The target is a bacterial DUF465 domain-containing protein.

Target sequence: MSHDDPGKENNDKVAEIAAIEERLQVLRVEHRALDLSLQEIEKHLSLTSQEQQEVARIKKQKLHKKDEISHIEGLLAQLKQQTPANS

Starting minibinder sequence: QNFFYNIFGAILEIREILYELVRKGRGKEAKKIVEEEIKKSNFSPSMKKIFERIADEFYELVKKLA

Folding the sequences together gives this model.
């Protein structure tokens, strides 16, 4: 948690990583929420035209959240691999 | 009056209410507001149960972060 030499720059980096991790956790809950909602709508034997439009919208948003999650995971991995000597 | 316009909007509104109030130490108030808005909505009972589950997940997340 704490750095051995916690200067202002090191504290700023720790706070940045924590903020990104928070965003990632929020995105994961949003993705799960879209997934749960999609599963519920798709339980219907047939979908009305309005339900079909909502399914398409939810699938699109779910994909966008998954892509954003993958991007953030990569960013977080890169930030955690950085050494203080380069900062 | 319908607080939620569609499923995606409902998820975002649930998130926003819980983030605003739980961070201020008003988490039980936030949960009550969300539960009342879900009850008033035009969504099916089964979808309302989904939204309650989503609200619980956001509440626990924001409480942990606060």

All structures and binding outcomes here are computed predictions, so experiments might show something different.

## Step 1: N6S+I7P+A30G+M47L

In summary, N6S+I7P+A30G+M47L is a large predicted setback from the starting binder, which remains the parent sequence. Binder I7 rests against target I41, E54 and I58, with a backbone hydrogen bond to E54. Proline, which has no backbone NH, loses that bond and the I58 contact, although binder F8 now bonds to target E54. Binder L47 keeps the methionine's partners, and positions 6 and 30 make little or no contact, so proline is the likeliest of the four causes.

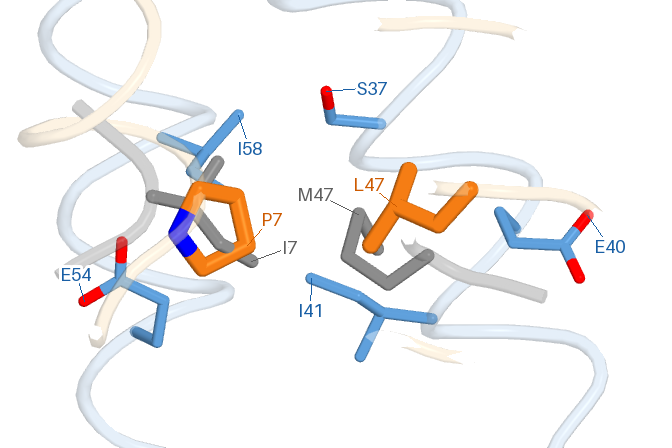
I7P and M47L, with old side chains gray, new ones orange, and target S37, E40, I41, E54 and I58 blue. Here and below, any dashes link polar atoms that lie close in one sampled model; only those that persist from model to model count as bonds in the text.

## Step 2: I54L+F58Y+L61H+L65K

The modelled interface for I54L+F58Y+L61H+L65K is likely far worse than that of the parent sequence. The original residues form a hydrophobic stripe on the binder's third helix, lying along the target from A33 to E22. The variant cannot be placed reliably, perhaps because three of the changes add polar groups that are costly to bury.

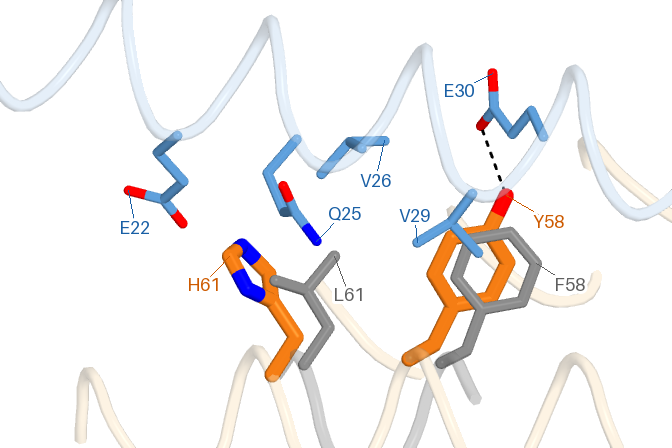
F58Y and L61H beside target E22, Q25, V26, V29 and E30.

## Step 3: F8H+F51M+R53K+I54T

The thing to know about F8H+F51M+R53K+I54T is that it strengthens the predicted interaction. Binder H8 keeps the phenylalanine's contacts with target L34 and Q61 and adds target K65. A ring that can hydrogen-bond plausibly suits this partly polar patch.

Binder T54 still sits against target A33, K53 eases away from target L36, and position 51 only grazes target S37, before and after. Elsewhere, binder I7 gains target S37, and I11 takes over from R15 in packing against target E30. No single change can claim the gain, and all four enter the parent sequence.

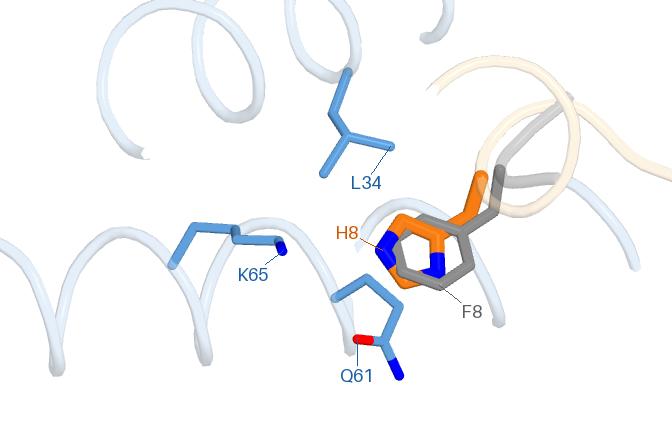
F8H among target L34, Q61 and K65.

## Step 4: R15S+K53R

R15S+K53R amounts to a large setback in predicted binding. Binder R15 forms a salt bridge with target E30, which the short serine hardly reaches. That loss may outweigh any relief from removing a positive charge near target R23. The restored binder R53 finds no steady partner, and binder H8, E57 and F58 each lose some packing.

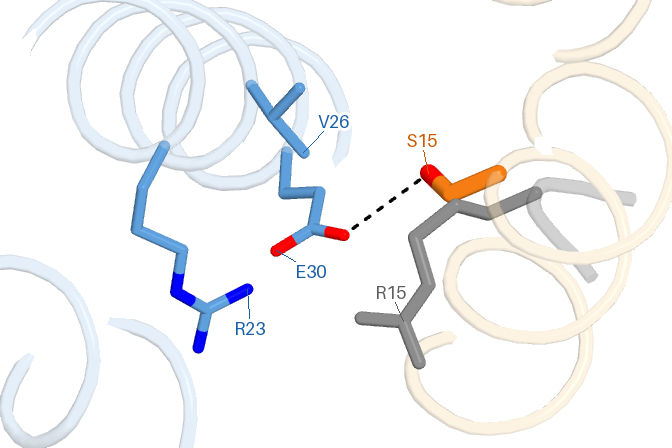
R15S near target R23, V26 and E30.

## Step 5: I7Y+I11R+Y19M+L65K

With I7Y+I11R+Y19M+L65K, the interface is expected to be much poorer than the parent's. No dependable binding arrangement emerges, so only the old contacts offer clues. Binder I11 nestles against target E30, A33 and L34, where a long, charged arginine may fit badly despite the nearby glutamate. Tyrosine could also crowd the site of binder I7.

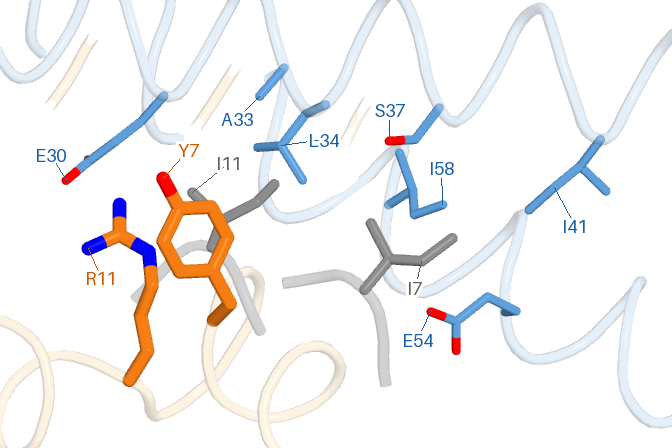
I7Y and I11R laid onto the parent's pose, near target E30, A33, L34, I41, E54 and I58.

## Step 6: I50K+K53R+T54S+L61F

The main point about I50K+K53R+T54S+L61F is that it greatly weakens the modelled interaction. In the parent, binder I50 lies against target L36 and E40, T54 against target A33, and L61 against target Q25 and V26. The variant's placement is uncertain. Adding a charge, removing a methyl group and introducing a rigid ring could each disturb that fit.

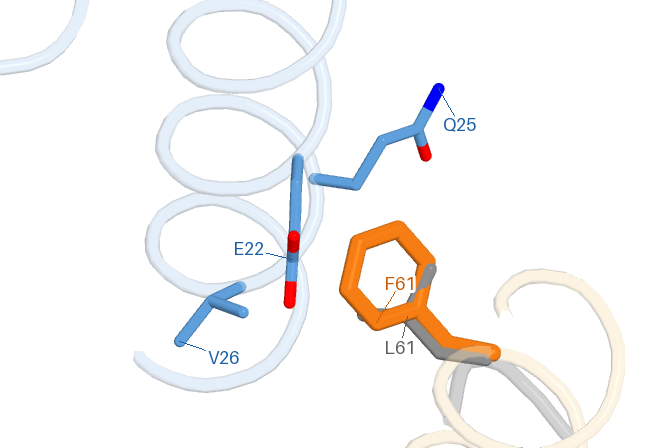
L61F overlaid on the parent's pose, with target E22, Q25 and V26.

## Step 7: I7P+H8L+M47L+E57A

The prediction for I7P+H8L+M47L+E57A is a large setback, with no trustworthy structure of the complex. Proline again removes the backbone NH at binder position 7, leucine brings no polar group to target Q61 and K65, and alanine cannot pair with target R32. Their separate costs are unknown.

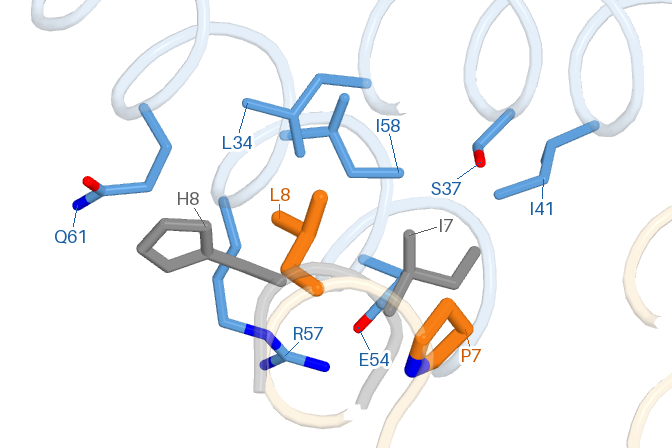
I7P and H8L laid onto the parent's pose, near target L34, I41, E54, I58 and Q61.

## Step 8: Y5S+I7T+N42G+S46G

The computed interface for Y5S+I7T+N42G+S46G is likely about equal to that of the parent sequence, which is retained. Binder T7 gives up target S37 and I41 but keeps I58 and the backbone bond to E54. It also adds a hydrogen bond to that glutamate, which may compensate. Binder G46 loses the serine's hydrogen bond to target E40, while loop positions 5 and 42 make no lasting contact in either version.

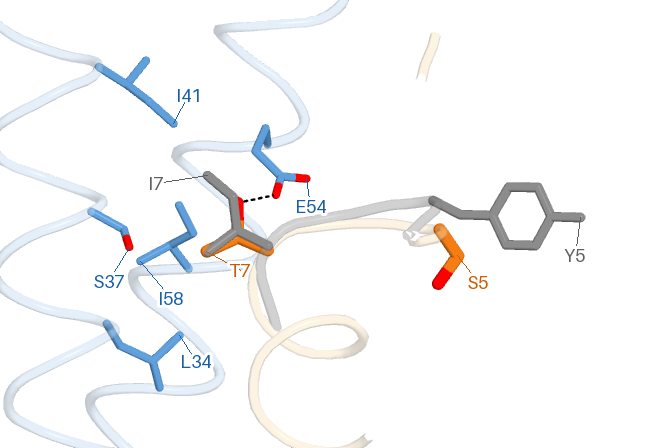
I7T and Y5S with target L34, S37, I41, E54 and I58.

## Step 9: I11L+S46R+E57G+F58E

What matters about I11L+S46R+E57G+F58E is that it sharply weakens predicted binding. The new contacts cannot be read with confidence. Binder F58 normally covers target V29 and E30, so glutamate would replace a hydrophobic ring with a negative charge beside another. Glycine at binder position 57 may also loosen the helix, and the other two changes could contribute.

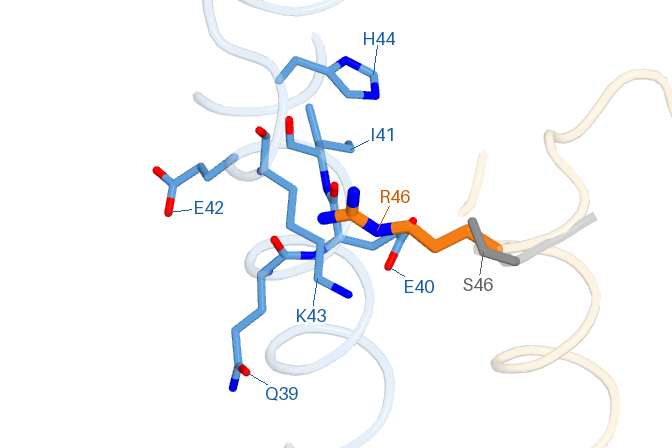
S46R overlaid on the parent's pose, beside target Q39 through H44.

## Step 10: K53R+F58H

In short, K53R+F58H is a predicted setback. Binder H58 still meets target V29 and E30, but histidine is less hydrophobic than phenylalanine and may cover the valine less well. Binder R53 also brings its positive charge close to target R32, which lysine only brushes. Either effect could explain the decline.

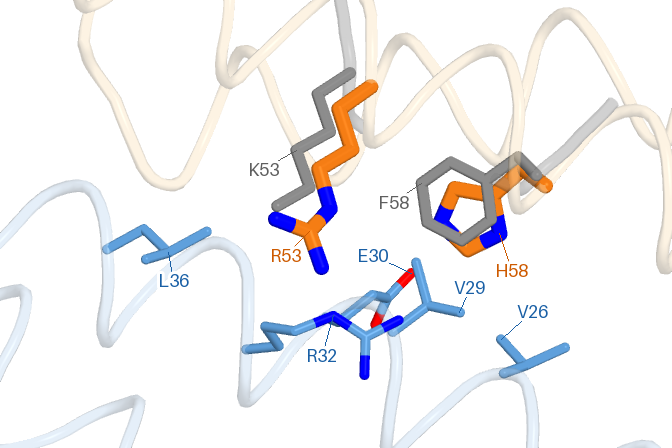
F58H and K53R facing target V26, V29, E30, R32 and L36.

## Step 11: E57N+L61F

For E57N+L61F, the predicted interface falls far below the parent's, and the binder has no reliable position on the target. Asparagine removes the charge facing target R32, and phenylalanine adds bulk against target Q25 and V26. L61F also features in the large loss of step 6, which makes it suspect, though neither step isolates it.

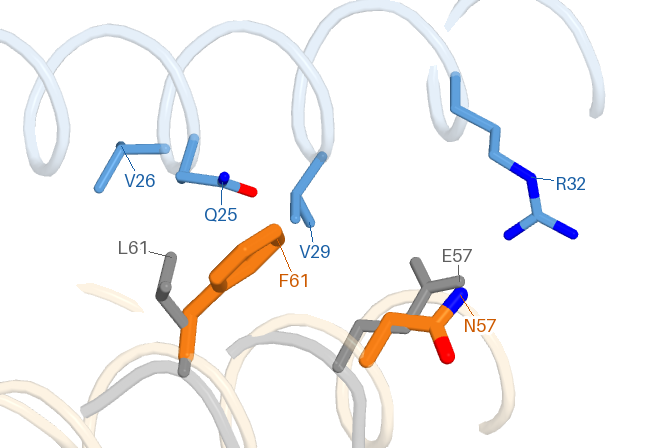
L61F and E57N laid onto the parent's pose, with target Q25, V26, V29 and R32.

## Step 12: L12Y+E57L

The thing to note about L12Y+E57L is that it weakens the computed interaction. Binder L57 keeps contact with target V29 but cannot form the salt bridge to R32, and may be a poor neighbour for that charge. Binder Y12 loses the leucine's faint contacts, while binder H8 and Y19 slip off target L34 and V26, respectively. The lost bridge therefore need not be the cause.

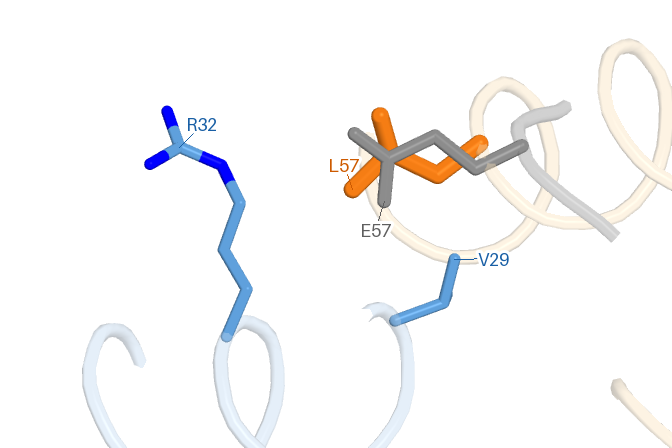
E57L next to target V29 and R32.

## Step 13: I7V+E57D

Overall, I7V+E57D is predicted to be neutral, and it is not carried forward. Binder V7 loses target I41 but preserves the other packing and the backbone bond to target E54. Binder D57 stays against target V29 without bridging to R32. That salt bridge thus seems dispensable, at least when the negative charge remains.

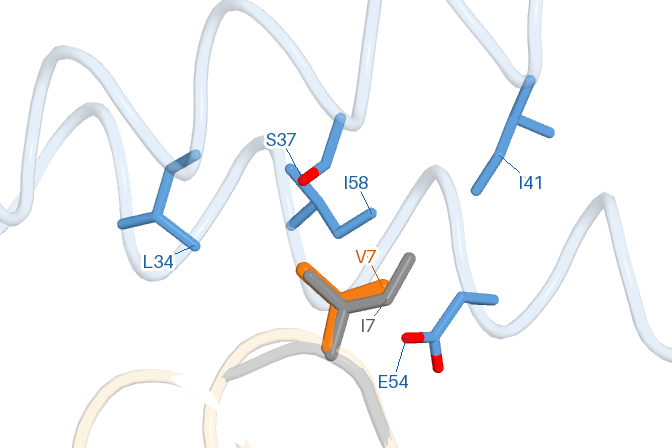
I7V among target L34, S37, I41, E54 and I58.

## Step 14: V62F+L65S

The modelled interface for V62F+L65S is likely better than that of the parent sequence. Binder V62 has no steady contact, whereas the larger phenylalanine reaches target V26. At binder position 65, serine replaces leucine's packing against target E22 with a hydrogen bond. Both pairings make chemical sense, a ring on a hydrophobic valine and a hydroxyl beside a carboxylate, so either may account for the gain. Both changes join the parent sequence.

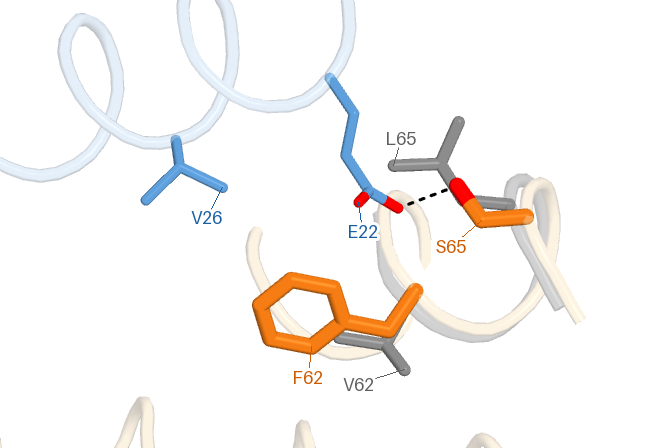
L65S and V62F beside target E22 and V26.

## Step 15: Y5H+H8N+M47E+S65A

The point to take from Y5H+H8N+M47E+S65A is that it weakens predicted binding. Binder E47 loses the methionine's packing against target S37 and E40, possibly through repulsion between the glutamates. Binder A65 cannot keep the hydrogen bond to target E22. Binder N8 trades a hydrogen bond with target K65 for one with Q61, and H5 loses only a glancing contact, so positions 47 and 65 seem the likelier causes.

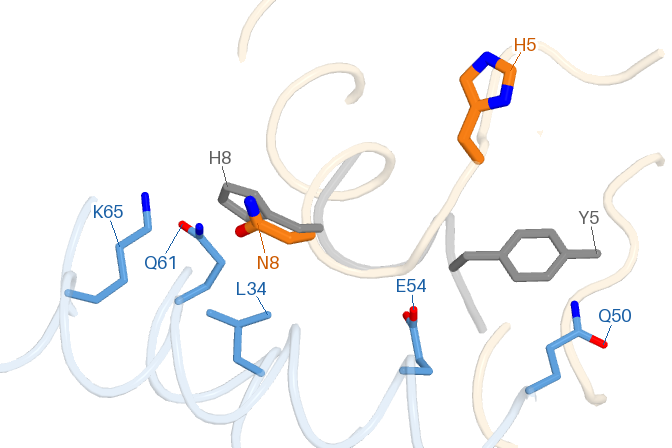
H8N and Y5H with target L34, Q50, E54, Q61 and K65.

## Step 16: F4Y+R15Q+Y19R+E57D

On balance, F4Y+R15Q+Y19R+E57D is neutral in the prediction, and the parent sequence stays. Binder Q15 replaces the salt bridge to target E30 with a hydrogen bond. Compared with the serine of step 4, this suggests that reaching E30 matters more than carrying a charge. Binder Y4 loses target I41 and E51, although binder M47 picks up I41. Binder R19 only skims the target, and D57 again lacks the bridge to target R32.

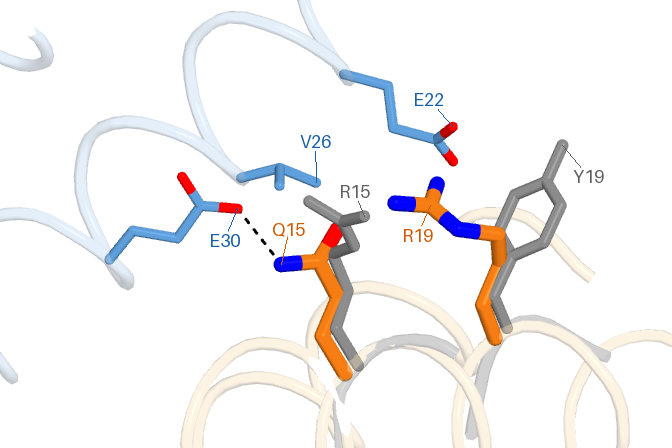
R15Q and Y19R near target E22, V26 and E30.

## What the target wants from a binder

The best design is the parent sequence from step 14. It carries F8H+F51M+R53K+I54T+V62F+L65S and is predicted to bind far better than the start, with a confidently modelled interface.

Final sequence: QNFFYNIHGAILEIREILYELVRKGRGKEAKKIVEEEIKKSNFSPSMKKIMEKTADEFYELFKKSA

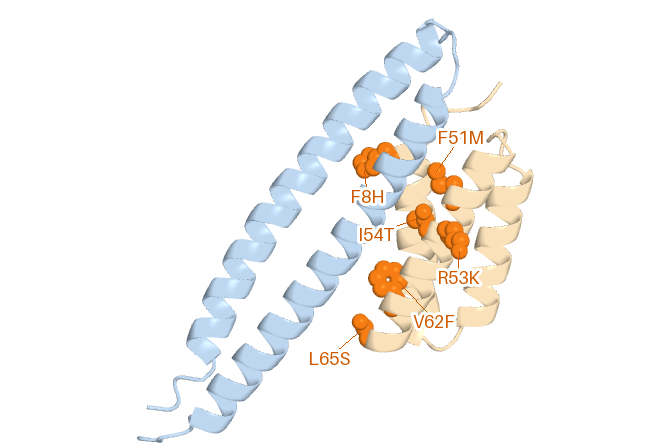
The whole final complex, with the target pale blue, the binder pale orange and side chains that differ from the start as orange spheres.

The predictions favor two binder helices laid against the target's helices, though each preference is inferred from grouped changes. On the binder's first helix, position 7 suits a branched residue (isoleucine, valine or threonine) that touches target I58 and keeps the backbone bond to E54. Histidine fits position 8, beside target L34, Q61 and K65, and isoleucine fits position 11, over target A33 and L34. Position 15 appears to need a polar side chain long enough to reach target E30. In the final model, binder R23 also bridges to target E22.

On the third helix, the predictions favor hydrophobic M47 and I50 around target L36, S37 and E40, and F58, L61 and F62 around target V26 and V29. These are accompanied by threonine at 54 against target A33, an acidic residue at 57 near target R32, and serine at 65 bonding to target E22.

The predictions argue against variants with proline at binder position 7, a short side chain at 15, charges at packing positions 11, 47 or 50, more polar replacements for F58, or a ring in place of L61.